The target is the RNase NYN domain of the uncharacterized protein MJ1085 from Methanocaldococcus jannaschii.

Target sequence: RRIVIIDAISVLNNMHNLSPNSIENLIKKIKNAGFKNIITVMDTVTYYKIKGKDICRFLANECNIKVSKSKDEAYKLIIEYIKNFGALVISNASFKDYIIKDSKLFYKDIKEYIIPFIVENGE

Starting minibinder sequence: MLRVEDFEDVDEDDEDAQAEAVEEIMVALHERFSSDVVNVVVQIDLPVGDREGEGPALLALAELYEELVEKSEEEGASNEELLEWAQRVLREHQ

All structures here are computer models, and all effects on binding are predicted from them rather than measured.

What happens when the binder receives A19I and M26L in helix 1 and P47A in helix 2? The starting sequence has no reliable placement on the target, so the old residues have no contacts to describe.

Prediction: Predicted binding is unchanged and remains poor. The binder still finds no definite position, and the start remains the parent sequence, on which the next design is built.

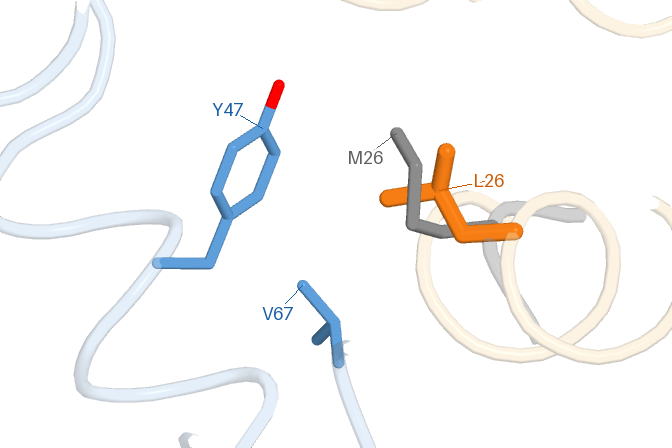
M26L near target Tyr47 and Val67, with the old binder overlaid on the new pose, the old side chain gray, the new one orange and target residues blue. In every panel, a dashed line is a polar contact in that particular model; the discussion ignores those that don't recur across predictions.

What do G49Q and R51W do in helix 2? Neither Gly49 nor Arg51 of the binder has an identifiable partner.

Prediction: This design is expected to bind just as poorly, and it is dropped. The added amide and aromatic ring leave its position unresolved.

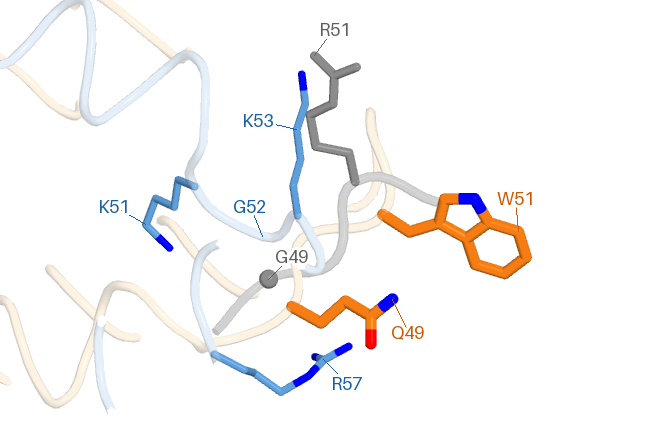
R51W and G49Q with target Lys51, Gly52, Lys53 and Arg57.

How does G49Q fare alongside D36E, also in helix 2? Binder Asp36, like Gly49, has no established contact.

Prediction: Modelled binding stays equally poor. Lengthening the acid by one carbon while adding glutamine yields no credible pose, and the parent sequence stands.

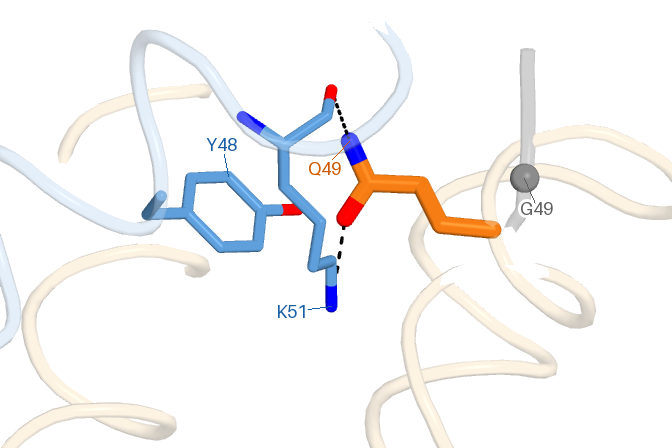
G49Q with target Tyr48 and Lys51.

What about H30L in helix 1 with Q43F and L46S in helix 2? Again, the old residues cannot be assigned partners.

Prediction: Predicted binding is unchanged, and the mutations are left behind. Two positions become more hydrophobic and one more polar, but there is no dependable interface to interpret.

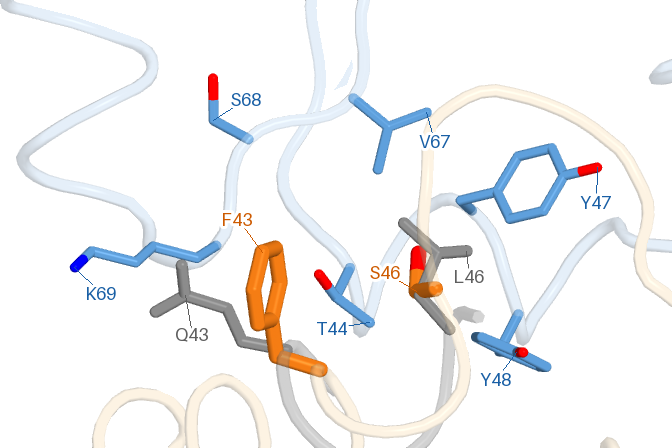
L46S and Q43F near target Thr44, Tyr47, Tyr48 and Val67, with the old binder overlaid on the new pose.

What follows from V27Y and H30F in helix 1 with D50E in helix 2? Binder Val27, His30 and Asp50 have no defined contacts either.

Prediction: The combination is predicted to improve binding and becomes the parent sequence. The binder now has a defined pose. Its Tyr27 lies against target Thr44 and Lys69, its Phe30 meets target Val67, Ser68 and Lys69, and its Glu50 forms a salt bridge with target Arg57. The rings plausibly cover the nonpolar parts of threonine, valine and the long lysine side chain, though no single mutation can be credited.

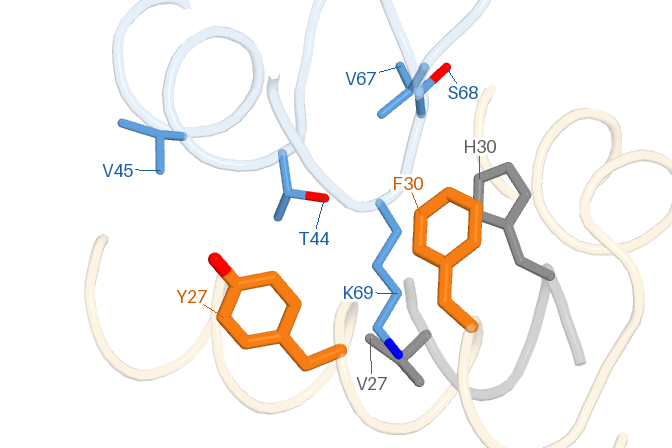
H30F and V27Y with target Thr44, Val45, Val67, Ser68 and Lys69.

Does V40A matter? Binder Val40, in helix 2, makes no consistent contact with the target.

Prediction: Predicted binding is about the same, although the pose becomes uncertain. The contacts do not explain that uncertainty, and the parent sequence keeps Val40.

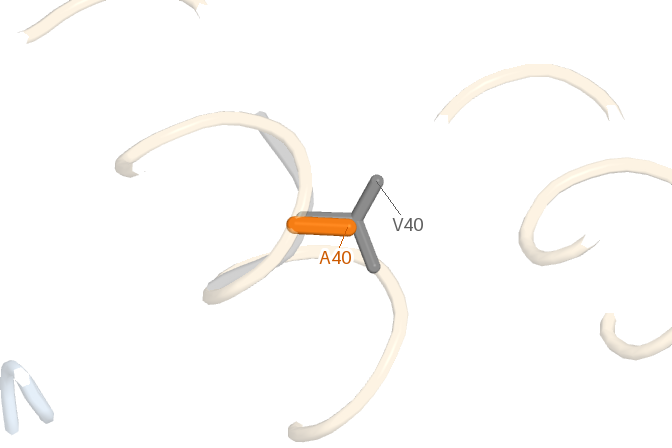
V40A, with no target residue near enough to be shown.

What is the effect of E23A, N39Q and E50D? In helix 1, binder Glu23 rests on target Tyr48. In helix 2, binder Asn39 touches target Lys66 and Val67, hydrogen bonding to the latter's backbone, and binder Glu50 pairs with target Arg57.

Prediction: Binding is expected to stay much the same, so none is kept. Binder Ala23 still meets target Tyr48, while the new glutamine preserves the backbone bond and the aspartate the salt bridge. Elsewhere, gains such as binder Val22 against target Tyr47 and Lys51 may offset the loss of hydrogen bonds from the binder backbone to that lysine.

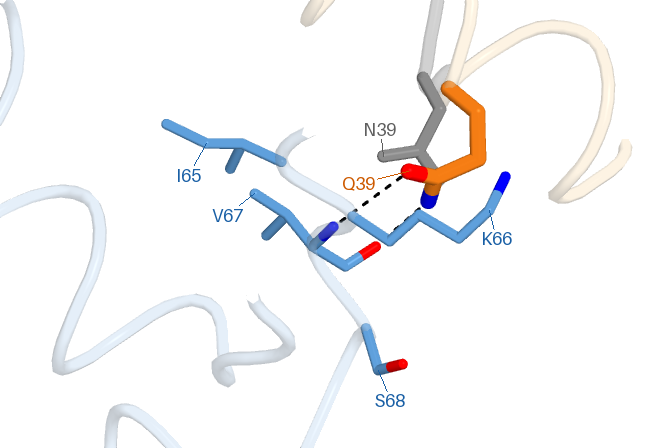
N39Q with target Ile65, Lys66, Val67 and Ser68.

And E23I alone? This exchanges the helix 1 glutamate lying against target Tyr48 for a branched hydrocarbon.

Prediction: Predicted binding is slightly improved, and E23I enters the parent sequence. Binder Ile23 contacts target Thr44, while the backbones of binder Asp45 and Val48 lose their hydrogen bonds to target Lys51. Isoleucine probably offers this patch more nonpolar surface than glutamate or alanine does.

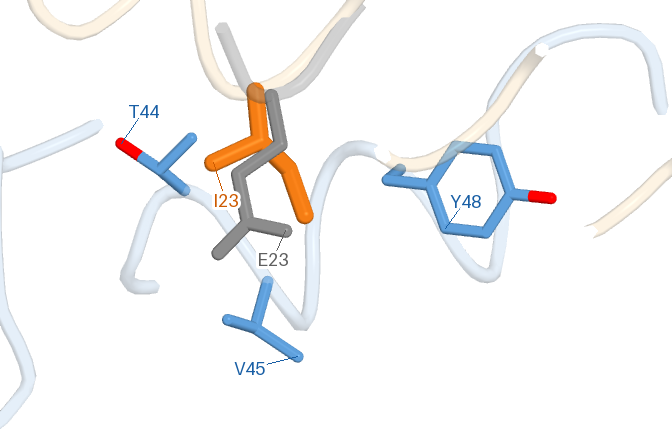
E23I with target Thr44, Val45 and Tyr48.

How do M26I, N39V and D45W play out? Binder Met26, in helix 1, lies against target Thr44 and Tyr47. In helix 2, binder Asn39 bonds to the backbone of target Val67, and binder Asp45 makes a hydrogen bond to target Tyr47 and a salt bridge to target Lys51.

Prediction: These mutations are predicted to impair binding severely and are discarded. No reliable pose remains. Valine has no side-chain amide for hydrogen bonding, tryptophan has no charge to pair with lysine, and isoleucine is less flexible than methionine. Any of these could contribute.

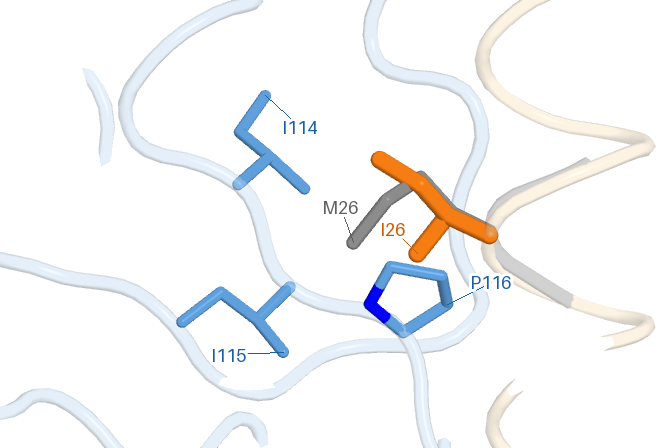
M26I near target Ile114, Ile115 and Pro116, with the old binder overlaid on the new pose.

What comes of A19S and V22G in helix 1? Binder Ala19 and Val22 both sit against target Tyr48.

Prediction: The pair is predicted to boost binding greatly and joins the parent sequence. Binder Ser19 stays on target Tyr48, which binder Gly22 only grazes. Binder Ile23 now reaches target Val45, and binder Met26 reaches target Tyr48. Removing the valine's bulk may let the helix settle closer, outweighing glycine's usual cost to a helix, but the two mutations are not tested separately.

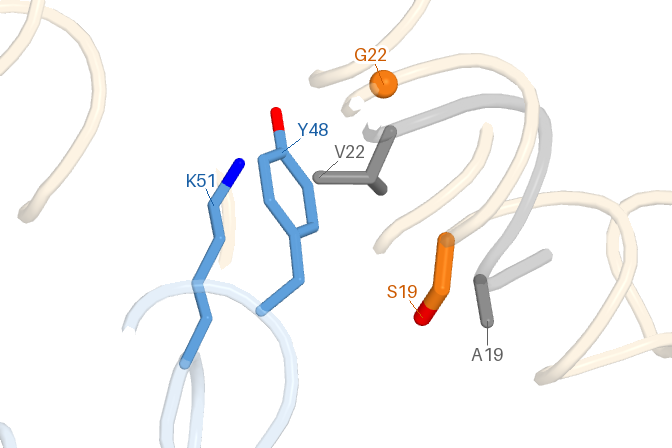
A19S and V22G with target Tyr48 and Lys51.

Do D9G, E50D and E92R shift the result? Binder Asp9, in a loop, and Glu92, in helix 4, have no lasting target contacts, while binder Glu50 pairs with target Arg57.

Prediction: Predicted binding is essentially unchanged, and the parent sequence is retained. Binder Asp50 only brushes target Arg57, but binder Pro47 and the backbone of binder Gly49 now engage that arginine. The salt bridge appears replaceable.

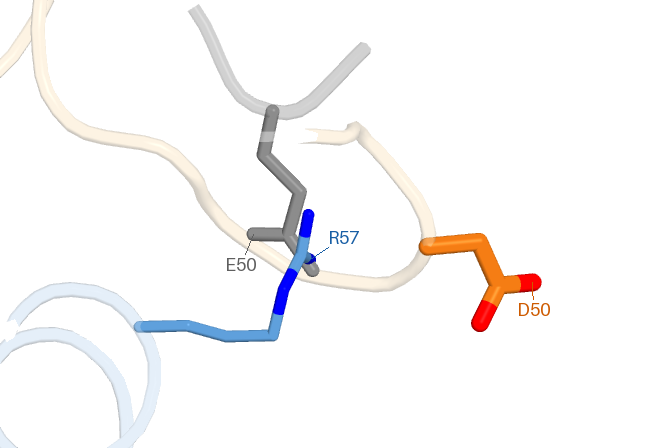
E50D near target Arg57, with the old binder overlaid on the new pose.

What if helix 1 carries Y27N and F30E? Binder Tyr27 contacts target Thr44 and Lys69, and binder Phe30 spans target Val67, Ser68 and Lys69.

Prediction: This design is expected to be a far weaker binder and is set aside. It loses its defined pose. A glutamate near target Lys69 might seem attractive, but smaller polar groups apparently cannot replace the broad surface of the two rings.

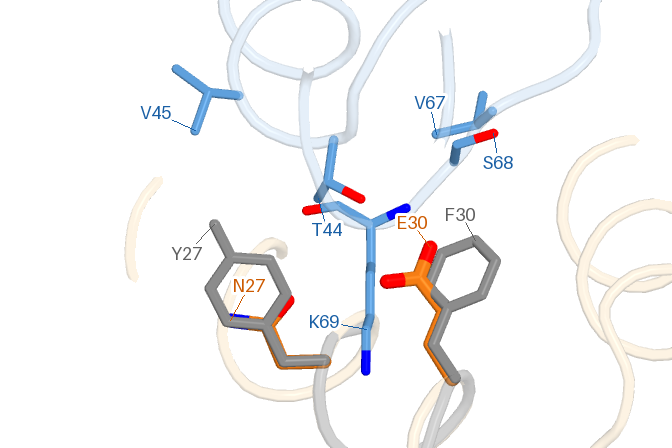
F30E and Y27N with target Thr44, Val45, Val67, Ser68 and Lys69.

Where do G22V, I23E and D45S lead? In helix 1, binder Gly22 skims target Tyr48, and binder Ile23 touches target Thr44, Val45 and Tyr48. In helix 2, binder Asp45 links to target Tyr47 and Lys51.

Prediction: Predicted binding is sharply reduced, with no trustworthy placement, and the parent sequence stays. Restoring binder Val22 and Glu23 may undo the fit of helix 1. Yet an earlier parent sequence holds a pose with both, so suspicion also falls on D45S, since serine cannot form the salt bridge.

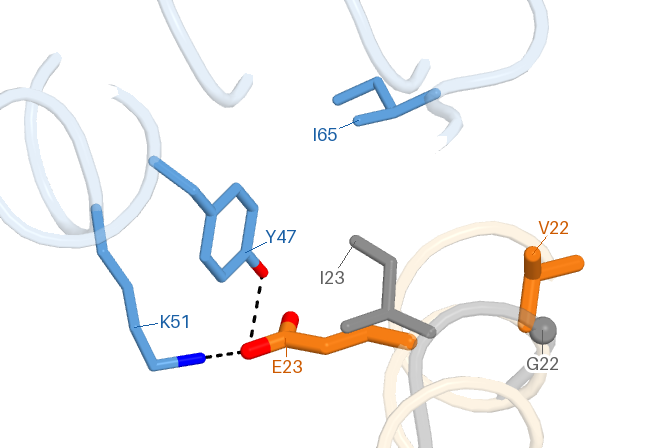
I23E and G22V near target Tyr47, Lys51 and Ile65, with the old binder overlaid on the new pose.

How does helix 1 respond to I23S and Y27D? Binder Ile23 covers target Thr44, Val45 and Tyr48, while binder Tyr27 meets target Thr44 and Lys69.

Prediction: The pair is predicted to diminish binding and is not adopted. Binder Ser23 hardly reaches target Thr44 and Tyr48, and binder Asp27 makes only glancing contact with the threonine. Binder Met26 also leaves target Thr44, and binder Glu31 loses its salt bridge to target Lys69. Despite some new contacts elsewhere, the short polar side chains probably leave this patch poorly covered.

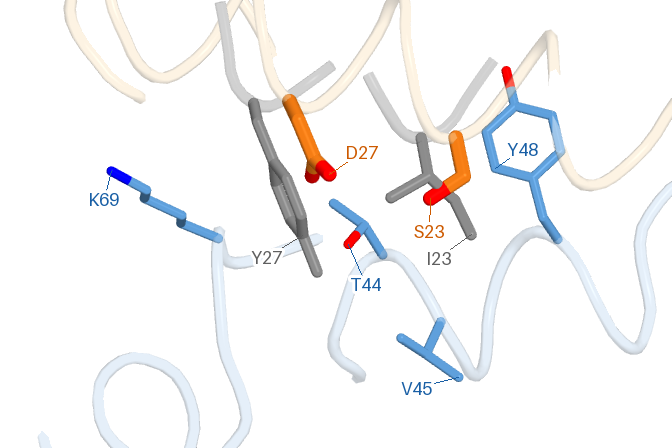
I23S and Y27D with target Thr44, Val45, Tyr48 and Lys69.

What should we expect from Y27H in helix 1 and E50W in helix 2? The binder's tyrosine rests on target Thr44 and Lys69, and its glutamate pairs with target Arg57.

Prediction: Modelled binding is about level, so neither is carried forward. Binder His27 keeps contact with target Thr44 and hydrogen bonds to the backbone of target Lys69. Binder Trp50 lies against target Arg57 and Ala60, without a salt bridge. Compared with the asparagine and aspartate designs, this suggests that a ring suits position 27, though each includes another mutation.

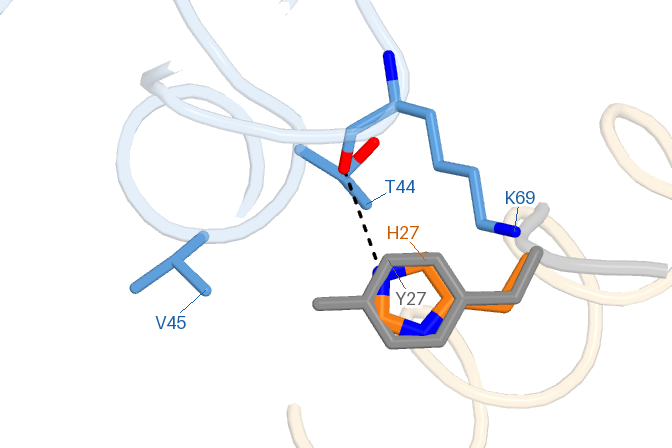
Y27H with target Thr44, Val45 and Lys69.

What does M26L do on its own? Binder Met26, in helix 1, currently touches target Thr44 and Tyr48.

Prediction: Little change in binding is predicted, and methionine stays. Binder Leu26 keeps both partners and adds target Tyr47. Binder Pro47 gains contacts with target Cys56 and Arg57, while binder Glu50 loses its salt bridge. Either hydrophobic side chain seems able to fill position 26.

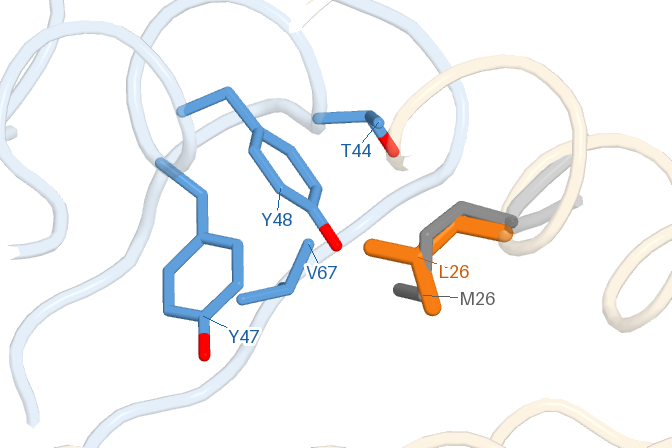
M26L with target Thr44, Tyr47, Tyr48 and Val67.

What happens with N39Q and P47L in helix 2 and A60K in helix 3? Binder Asn39 hydrogen bonds to the backbone of target Val67, while binder Pro47 and Ala60 have no regular target partners.

Prediction: This design is expected to be a stronger binder and becomes the parent sequence. Binder Gln39 keeps the backbone bond and leans on target Lys66, but binder Leu47 and Lys60 make no persistent target contact. Binder Glu54 gains a salt bridge to target Lys51 and touches target Gly52. Some contacts go, including the salt bridge of binder Glu50. Replacing proline may let helix 2 and its neighbor rearrange, but the cause is unresolved, especially as N39Q also appears in an earlier neutral design.

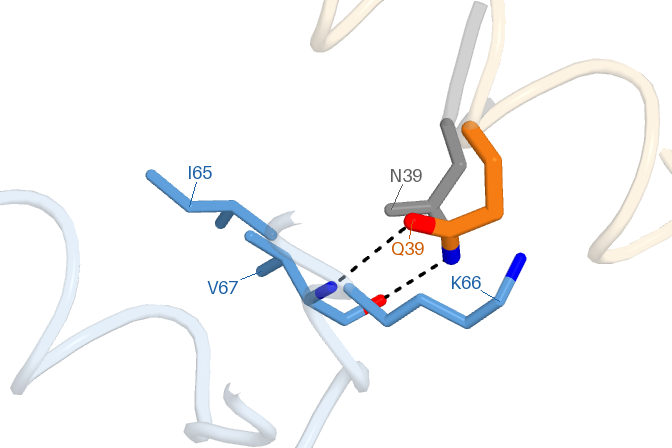
N39Q with target Ile65, Lys66 and Val67.

Do D9S and D13N in the binder's loop region, with K71A in helix 3, make a difference? None of the old residues steadily contacts the target.

Prediction: Predicted binding is effectively unchanged, and the mutations are not kept. The new residues also stay out of the interface, which likely explains the result.

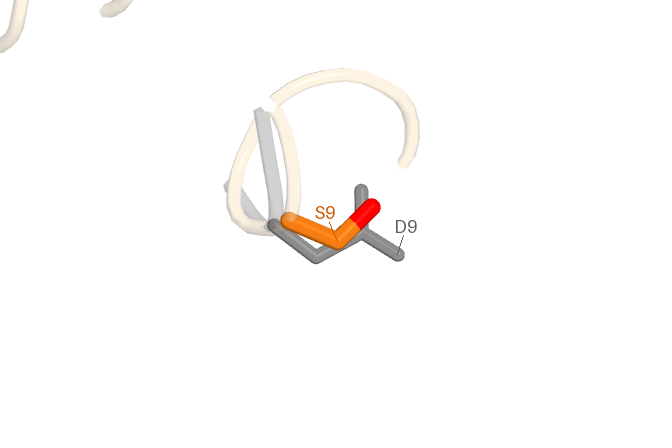
D9S, with no target residue near enough to be shown.

The best design overall carries A19S, V22G, E23I, V27Y, H30F, N39Q, P47L, D50E and A60K. It is expected to be a far stronger binder than the start, with moderate confidence in its modelled interface.

Final sequence: MLRVEDFEDVDEDDEDAQSEAGIEIMYALFERFSSDVVQVVVQIDLLVGEREGEGPALLKLAELYEELVEKSEEEGASNEELLEWAQRVLREHQ

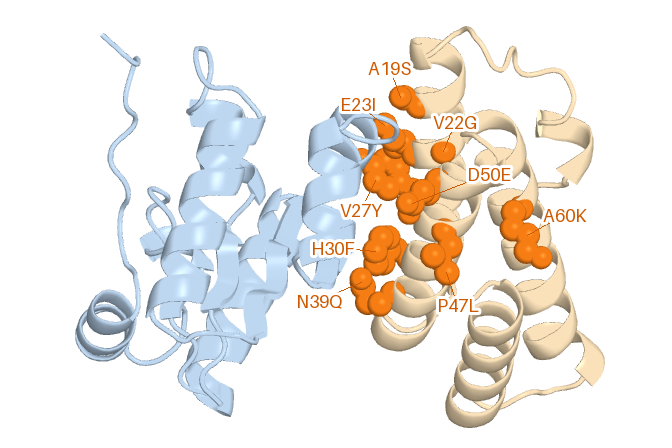
The whole final complex, with the target pale blue, the binder pale orange and side chains that differ from the start as orange spheres.

So what does this target want from a binder? On helix 1, the predictions favor a hydrophobic and aromatic face. Isoleucine at binder position 23 and methionine or leucine at 26 cover the patch around target Thr44 and Tyr48. Binder Tyr27, for which histidine may substitute, and Phe30 lie against target Lys69, whose charge is met by binder Glu31. Serine at 19 and glycine at 22 are favored as a pair, perhaps because they leave room for target Tyr48.

On helix 2, the predictions favor an amide at binder position 39 to bond with the backbone of target Val67. Nonpolar binder Val42 and Leu46 together cover target Tyr47, Ile65 and Val67. Acidic side chains suit target Lys51, which pairs with binder Asp45 and, from helix 3, Glu54. Binder position 50 is tolerant, and its salt bridge appears optional.

The predictions disfavor designs that put small polar or acidic residues across binder positions 23, 27 and 30, and combinations that remove binder Asp45. These warnings come from grouped mutations, so they apply more firmly to the pattern than to any one residue.